# Fitting an antibody to the basic face of an S4 domain

How does a protein grip a surface rich in lysine and arginine? These flexible side chains are comfortable in water, so burying them calls for polar partners at their charged tips and nonpolar cover along their stems. The S4 RNA-binding domain of tyrosine--tRNA ligase 1 from Enterococcus faecalis poses this problem, with a basic loop beside strands bearing hydrophobic residues.

Target sequence: KNIVDWLVDTEIEPSKRQAREDVSGGAISINGDRVTDLDFAVDPTQHFDGKFVVVRKGKKNYFLAKV

Starting antibody Fv: VH: EVQLVESGGGLVQPGGSLRLSCAASGFTLDGILMNWVRQAPGKGLEWVGEIIKILSLVTTHYAESVKGRFTISRDDSKNSLYLQMNSLKTEDTAVYYCARDGVRIGPYRIGDNEDDPWGQGTTVTVSS VL: DIVMTQTPLSLSVTPGQPASISCKSSQSLVDPLGINELNWVLQKPGQSPQRLIYEASNRASGVPDRFSGSGSGTDFTLKISRVEAEDVGVYYCMQDVTDSTFGQGTKLEIK

Co-folded model of the target and the binder:
């Protein structure tokens, strides 16, 4: 799933506009990797036996997305 | 009492390597954002990098000036973090501090910023 | 990187008088949760840095109430209502929205 859609579907971002802003601005990391590509496909199976994705939203904010 | 103690500084030639340590006491490192910050002689403060562990995931980020040369790591059994510095340059000469910072995980705060100590610093001199 | 610009770079203040330091950022310091991630750090002569203010306006533990922070977005101010001799040192603003960056520092001296 596309990172923008995924961030909204998981409610980590309130809207696609905000998600695009945060990704392109370098605020988003997925499982420790900073992602700036708006077409990045989130693969939730790479860590934690596919049960969680760790999301960083700016330096000080972390989320655990249950898959 | 929360305390941070840096060690491992010294004199090293350009191109050399050095490993700094930061021993933490009064808290455990899990979910705590730890930073390395340096200060060259007569200059201001410069962030070097950070490390945090959330669940089993350890992540690091680095200032562009040190990326590829410096590595931050941690040893939970010693409640310590480390800064491995390779390919040192004269401009890496500085006092190096470790500093604790808080984060939010979902709705929860872990390690608020009210009482975030800095260590005393350890001096690295890169000189021929 | 977010550039942090402090003014003035040097201050000379008569004891008992107020002081004010400005910090401007090249981008908003409002993080994705609506928090201004701006810190003020003091380094007294010969000492390690210490945090004075976090989240733009909250005093760290043990910091006297003569220190106050204000501002939002890109414009922030540190005020000392009544400067004392122990306040000498270099004051830095620092952002924590992204990879941390510091201002150049403002050296405070007693006149």
């Amino acid at each position: 799933k596309n990172i923008v859609d995924w961030l909204v579907d998981t409610e980590i971002e309130p809207s696609k506009r905000q998600a695009r802003e945060d990704v392109s601005g370098g605020a988003i990391s997925i499982n420790g990797d900073r992602v700036t590509d708006l077409d990045f496909a989130v693969d939730p199976t790479q860590h934690f036996d596919g049960k969680f994705v760790v999301v960083r939203k700016g330096k000080k904010n972390y989320f655990l997305a249950k898959v | 009492e929360v305390q941070l103690v840096e060690s491992g500084g010294g004199l090293v030639q350009p191109g050399g390597s050095l490993r700094l340590s930061c021993a933490a006491s009064g808290f455990t490192l899990d979910g705590i954002l730890m930073n390395w910050v340096r200060q060259a002689p007569g200059k201001g403060l410069e962030w070097v990098g950070e490390i945090i562990k959330i669940l089993s995931l350890v992540t690091t980020h680095y200032a562009e000036s040190v990326k590829g040369r410096f590595t931050i790591s941690r040893d939970d059994s010693k409640n310590s973090l480390y800064l491995q510095m390779n390919s040192l340059k004269t401009e890496d000469t500085a006092v190096y501090y470790c500093a604790r910072d808080g984060v939010r995980i979902g709705p929860y705060r872990i390690g608020d910023n009210e009482d975030d100590p800095w260590g005393q610093g350890t001096t690295v001199t890169v000189s021929s | 990187d977010i550039v942090m610009t402090q003014t003035p770079l040097s201050l000379s203040v008569t004891p008992g008088q107020p002081a004010s330091i400005s910090c401007k950022s090249s981008q908003s310091l409002v993080d994705p949760l609506g928090i201004n991630e701006l810190n003020w750090v003091l380094q007294k002569p010969g000492q390690s840095p210490q945090r004075l203010i976090y989240e733009a306006s909250n005093r760290a533990s043990g910091v006297p109430d003569r220190f106050s922070g204000s501002g939002s977005g890109t414009d922030f101010t540190l005020k000392i209502s009544r400067v004392e001799a122990e306040d000498v040192g270099v004051y830095y603003c620092m952002q924590d929205v992204t990879d941390s960056t510091f201002g150049q520092g403002t050296k405070l001296e007693i006149k």

All structures and binding effects here are computed, and none has been checked by experiment. HC and LC mark the antibody's heavy and light chains, and residues without either label belong to the target. Numbering is sequential along each chain and follows no antibody scheme.

In the starting design, our first lead, acidic antibody residues surround Lys59 and Lys60. CDR-H2 covers Phe48, Val54 and Tyr62, while the CDR-H3 backbone pairs with that of Lys60 and Tyr62.

## Round 1: HC Leu57 to Tyr, HC Val103 to Trp, LC Pro32 to Asp

These replacements are strongly disfavored by the calculation and are dropped. Originally, HC Leu57 rests against Asn31, Phe48 and Val54, HC Val103 against Lys60 and Tyr62, and LC Pro32 against Lys57. The variant cannot be placed reliably on the target, so crowding by the larger rings is only a guess.

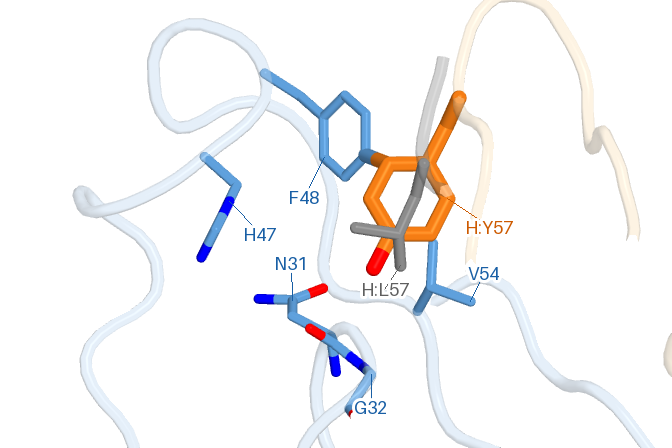
HC Leu57 to Tyr, old side chain gray and new orange, with target Asn31, Gly32, His47, Phe48 and Val54 in blue. Throughout, dashed lines are the polar contacts of just the one model drawn; the description keeps to bonds found in a majority of the models.

## Round 2: HC Gly102 to Tyr

Tyrosine at this CDR-H3 position is expected to enhance affinity and joins the current lead. Glycine offers Lys60 a backbone hydrogen bond, whereas tyrosine lies against that residue. Covering the lysine's stem plausibly outweighs the contacts that CDR-H1 loses with Lys59.

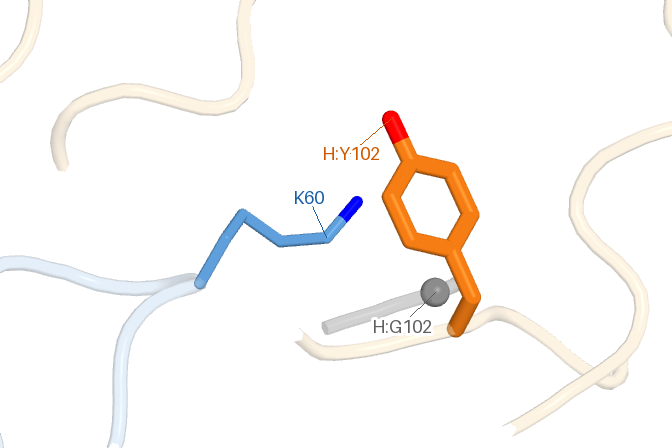
HC Gly102 to Tyr beside target Lys60.

## Round 3: LC Asp96 to Ser

Serine comes out level in the prediction, so aspartate stays. This CDR-L3 position loses its salt bridges to Lys59 and Lys60 but still touches Lys60. Neighbors may compensate: LC Glu37 gains a salt bridge to Lys60, and LC Thr98 a backbone hydrogen bond to Lys59.

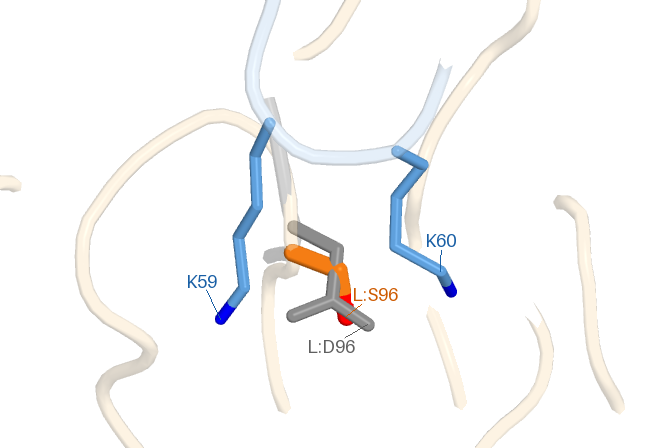
LC Asp96 to Ser with target Lys59 and Lys60.

## Round 4: HC Arg104 to Tyr, LC Asp96 to Glu

The pair is superior by the score, and both are carried forward. HC Tyr104 keeps the backbone pairing with Lys60 and Tyr62 but gives up arginine's hydrogen bond to Asn61. LC Glu96 touches both lysines while forming a salt bridge only to Lys60, and CDR-H1 regains Lys59. Removing positive charge near a basic loop may help, though neither replacement is tested alone.

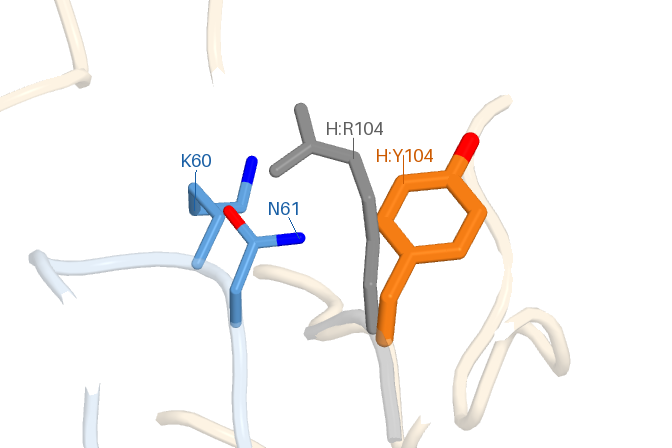
HC Arg104 to Tyr with target Lys60 and Asn61.

## Round 5: HC Gly106 to Trp

Tryptophan leaves predicted affinity about the same and is not adopted. It preserves glycine's backbone pairing with Tyr62, hydrogen bonds to Asn61 and leans on Asn61 and Phe63. CDR-H1 meanwhile loses contacts with Lys59 and Lys60, perhaps canceling the gain.

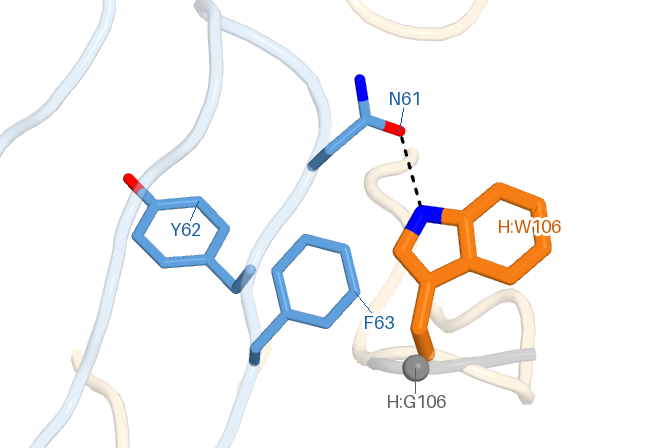
HC Gly106 to Trp with target Asn61, Tyr62 and Phe63.

## Round 6: HC Val103 to Ile, HC Tyr104 to Arg, LC Glu96 to Asp

This set comes out behind in the prediction and is discarded. HC Ile103 keeps valine's contact with Tyr62 but loses Lys60. The two reversions restore the hydrogen bond to Asn61 and the salt bridge to Lys59. As round 4 also suggests, extra polar contacts need not improve a design.

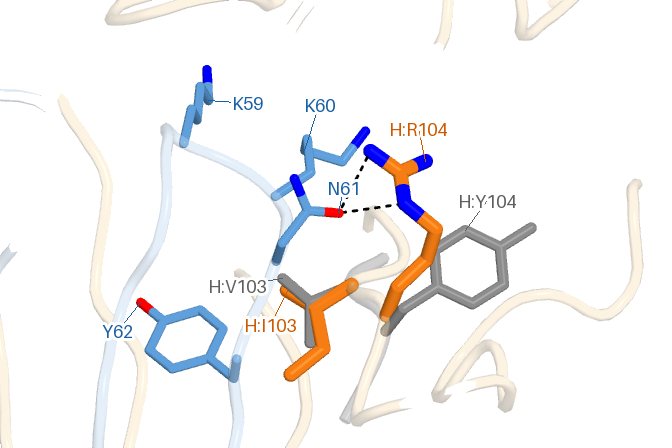
HC Tyr104 to Arg and HC Val103 to Ile with target Lys59 through Tyr62.

## Round 7: HC Glu50 to Asp, HC Tyr104 to Trp, LC Glu96 to Gln

Together these are expected to hurt, and the current lead stands. The shorter HC Asp50 keeps the salt bridge to Lys59 but loses Arg56, while neutral LC Gln96 trades its salt bridge to Lys60 for a hydrogen bond. HC Trp104 retains the backbone pairing. Weaker charge pairing is a reasonable explanation.

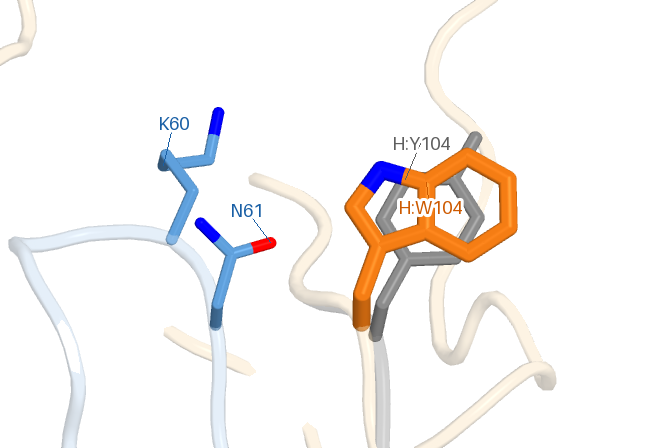
HC Tyr104 to Trp near target Lys60 and Asn61.

## Round 8: HC Val103 to Ile, HC Gly106 to Trp, LC Ser100 to Asn

The calculation is indifferent to this trio, so none is kept. HC Trp106 adds contacts with Asn61 and Phe63, HC Ile103 loses Lys60, and LC Asn100 hydrogen bonds to Lys59 as serine does. Gains and losses appear to balance.

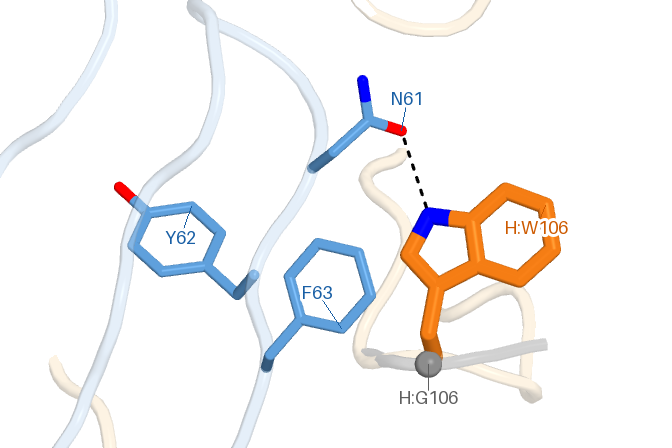
HC Gly106 to Trp beside target Asn61, Tyr62 and Phe63.

## Round 9: HC Val103 to Ile, LC Leu33 to Thr, LC Glu37 to Arg

This variant roughly ties by the score and is set aside. HC Ile103 again loses Lys60, and LC Thr33 settles against Asn61, which leucine only grazes. LC Arg37 still touches Lys60 but cannot form glutamate's salt bridge. The contacts do not clearly explain why this charge reversal is tolerated.

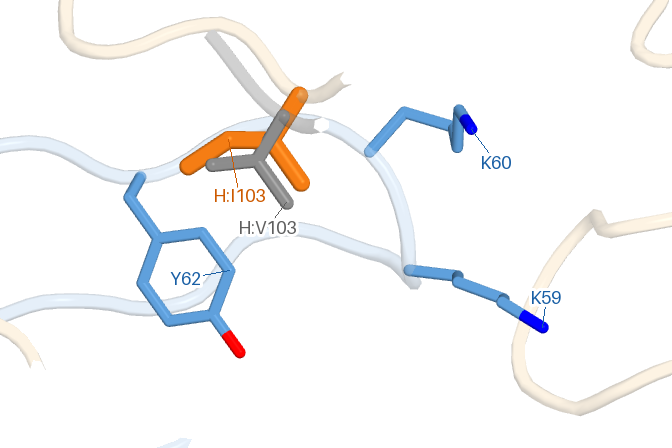
HC Val103 to Ile with target Lys59, Lys60 and Tyr62.

## Round 10: HC Val103 to Ile, HC Gly106 to Trp

The pair is expected neither to help nor to hurt, leaving the current lead unchanged. Here isoleucine retains both Lys60 and Tyr62. Tryptophan again adds Asn61 and Phe63 while CDR-H1 releases Lys59, resembling the exchange in round 5.

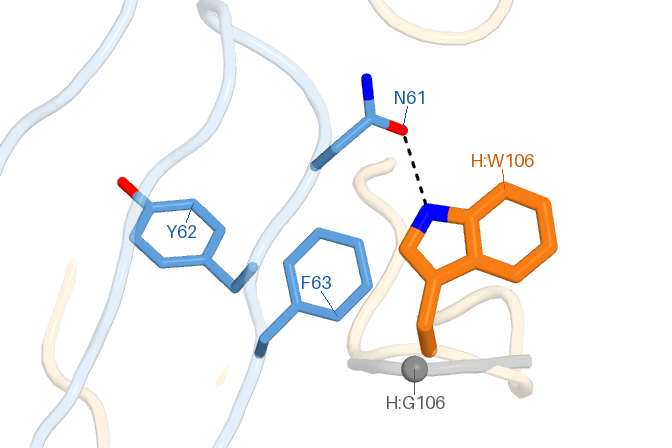
HC Gly106 to Trp near target Asn61, Tyr62 and Phe63.

## Round 11: LC Val30 to Leu

Leucine makes no appreciable difference to the prediction and is not retained. Neither side chain at this CDR-L1 position maintains contact with the target.

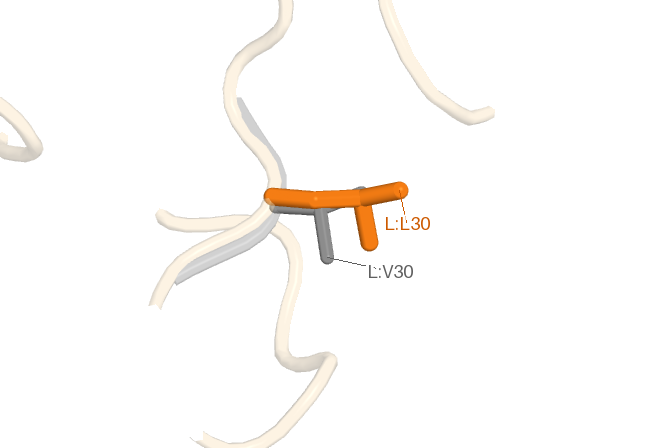
LC Val30 to Leu, with no target residue close enough to draw.

## Round 12: HC Gly106 to Trp, HC Arg109 to Ala, LC Ser100 to Asn

This combination is favored by the calculation and becomes the current lead. HC Trp106 contacts Asn61 and Phe63, and its backbone now pairs with Leu64 as well as Tyr62. HC Tyr108 also reaches Leu64, and LC Asn100 preserves the hydrogen bond to Lys59.

HC position 109 has no lasting target contact before or after. Removing its arginine may reduce repulsion or let CDR-H3 lie farther along the strand. Round 8 also differs at HC position 103, however, so alanine's contribution is not isolated.

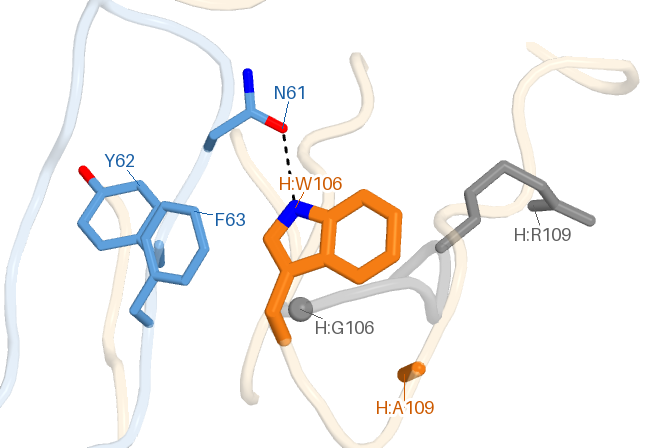
HC Gly106 to Trp and HC Arg109 to Ala with target Asn61, Tyr62 and Phe63.

## Round 13: HC Asp101 to Gln, HC Tyr104 to Lys, LC Asp31 to Thr

These replacements are expected to reduce affinity sharply and are rejected. HC Gln101 touches Lys59 but loses aspartate's salt bridge to Lys60, and LC Thr31 loses a faint contact with Asn61. HC Lys104 keeps the backbone pairing. Removing two acids while adding a base probably suits this positive surface poorly.

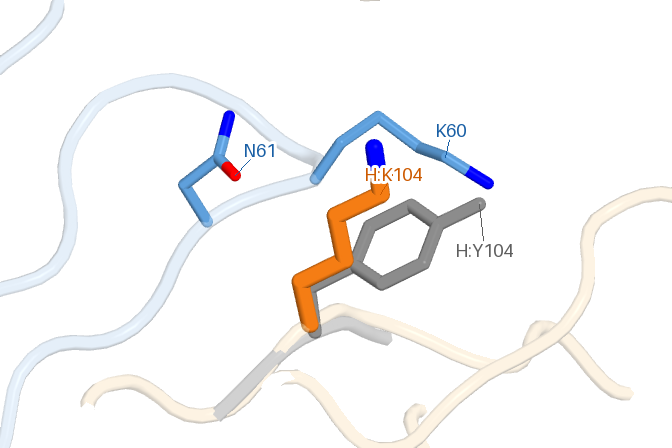
HC Tyr104 to Lys with target Lys60 and Asn61.

## Round 14: HC Leu57 to Ile, HC Tyr102 to Asn, LC Glu96 to Asp

The variant is far inferior by the score, so the current lead remains. HC Ile57 holds Asn31 and Val54 but loses Gly32 and Phe48. HC Asn102 keeps a backbone hydrogen bond to Lys60 without tyrosine's packing, while LC Asp96 preserves the salt bridge there. Lost nonpolar contact seems the likeliest cause.

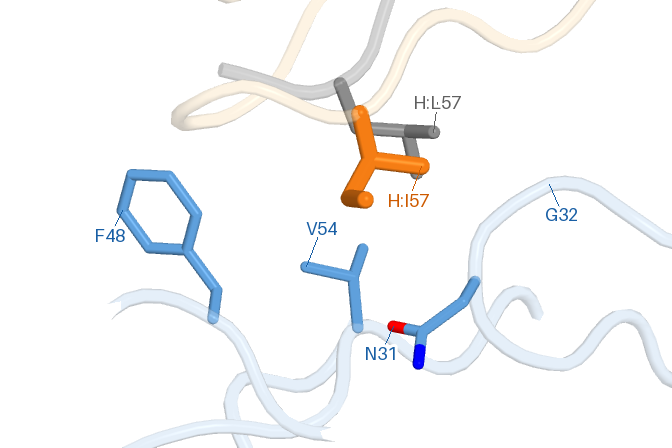
HC Leu57 to Ile with target Asn31, Gly32, Phe48 and Val54.

## Round 15: LC Thr98 to Asp

Aspartate is neutral in the prediction and is not carried forward. Threonine only brushes Lys59, and aspartate finds no steady partner, suggesting that an added acid needs suitable placement to help.

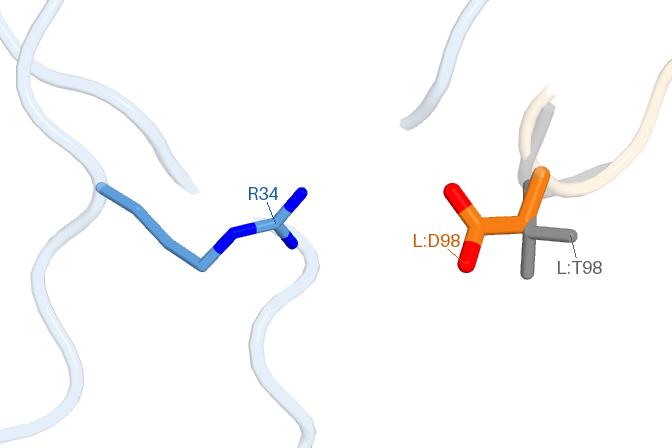
LC Thr98 to Asp with target Arg34.

## Round 16: HC Leu55 to Ala, HC Tyr104 to Gln

The pair is disfavored by the calculation and is dropped. HC Leu55 sits against Phe48 and Phe52, whereas alanine merely skims Phe48, Asp49 and Val54. HC Gln104 retains the backbone pairing. Reduced hydrophobic cover, loss of the tyrosine ring, or both may outweigh a new hydrogen bond from HC Ser56 to Asp49.

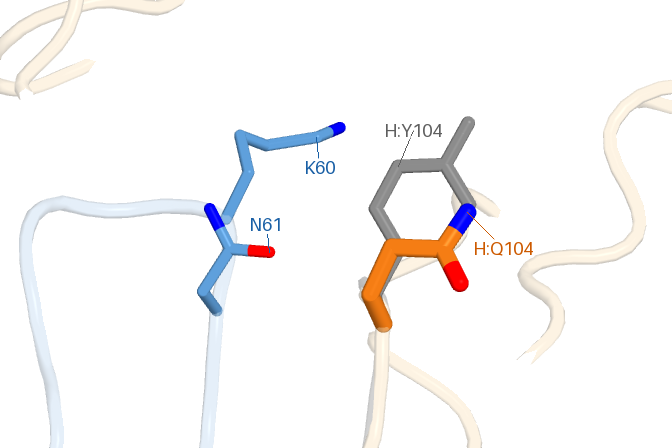
HC Tyr104 to Gln beside target Lys60 and Asn61.

## Round 17: HC Asp115 to Phe

Phenylalanine comes out about even in the prediction, so aspartate stays. Neither residue at this CDR-H3 position engages the target consistently.

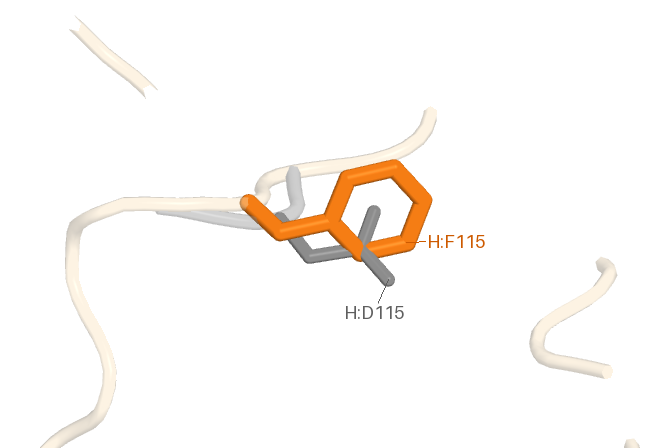
HC Asp115 to Phe, with no target residue near enough to show.

## The resulting design

The best design overall comes from round 12 and carries HC Tyr102, HC Tyr104, HC Trp106, HC Ala109, LC Glu96 and LC Asn100. It comes out far ahead of the start in the prediction, with moderate confidence in its modeled interface.

Final sequence: VH: EVQLVESGGGLVQPGGSLRLSCAASGFTLDGILMNWVRQAPGKGLEWVGEIIKILSLVTTHYAESVKGRFTISRDDSKNSLYLQMNSLKTEDTAVYYCARDYVYIWPYAIGDNEDDPWGQGTTVTVSS VL: DIVMTQTPLSLSVTPGQPASISCKSSQSLVDPLGINELNWVLQKPGQSPQRLIYEASNRASGVPDRFSGSGSGTDFTLKISRVEAEDVGVYYCMQEVTDNTFGQGTKLEIK

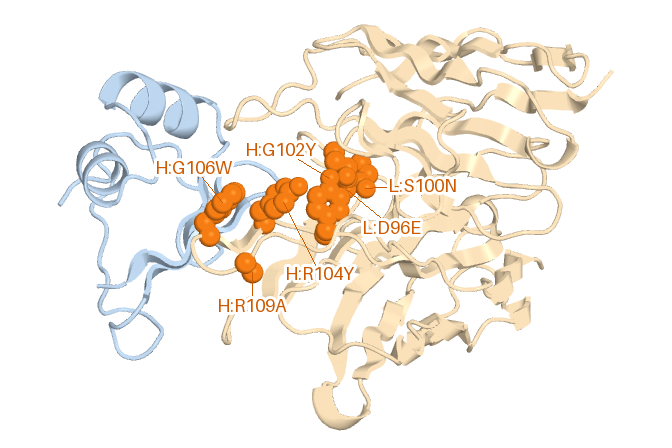
The whole final complex, target pale blue and antibody pale orange, with side chains that differ from the start as orange spheres.

## What this target wants from a binder

The predictions favor well-placed acids around the basic loop: HC Glu50 for Arg56 and Lys59, and HC Asp101 and LC Glu96 for Lys60. They also favor an aromatic cover for Lys60 at HC position 102, the only single replacement to improve the design. Either serine or asparagine at LC position 100 can hydrogen bond to Lys59.

Along the strand, the favored design pairs the CDR-H3 backbone with Lys60, Tyr62 and Leu64 through HC Tyr104 and HC Trp106, although that tryptophan brings no predicted gain alone. Aliphatic side chains at HC positions 52, 54, 55 and 57 cover Phe48, Phe52, Val54 and Tyr62.

The predictions argue against trimming that cover, introducing bulky rings at HC positions 57 and 103 together, weakening the HC acids that form salt bridges, or placing a positive charge at HC position 104. Each of these warnings rests on combined replacements, so the cost of any one remains uncertain.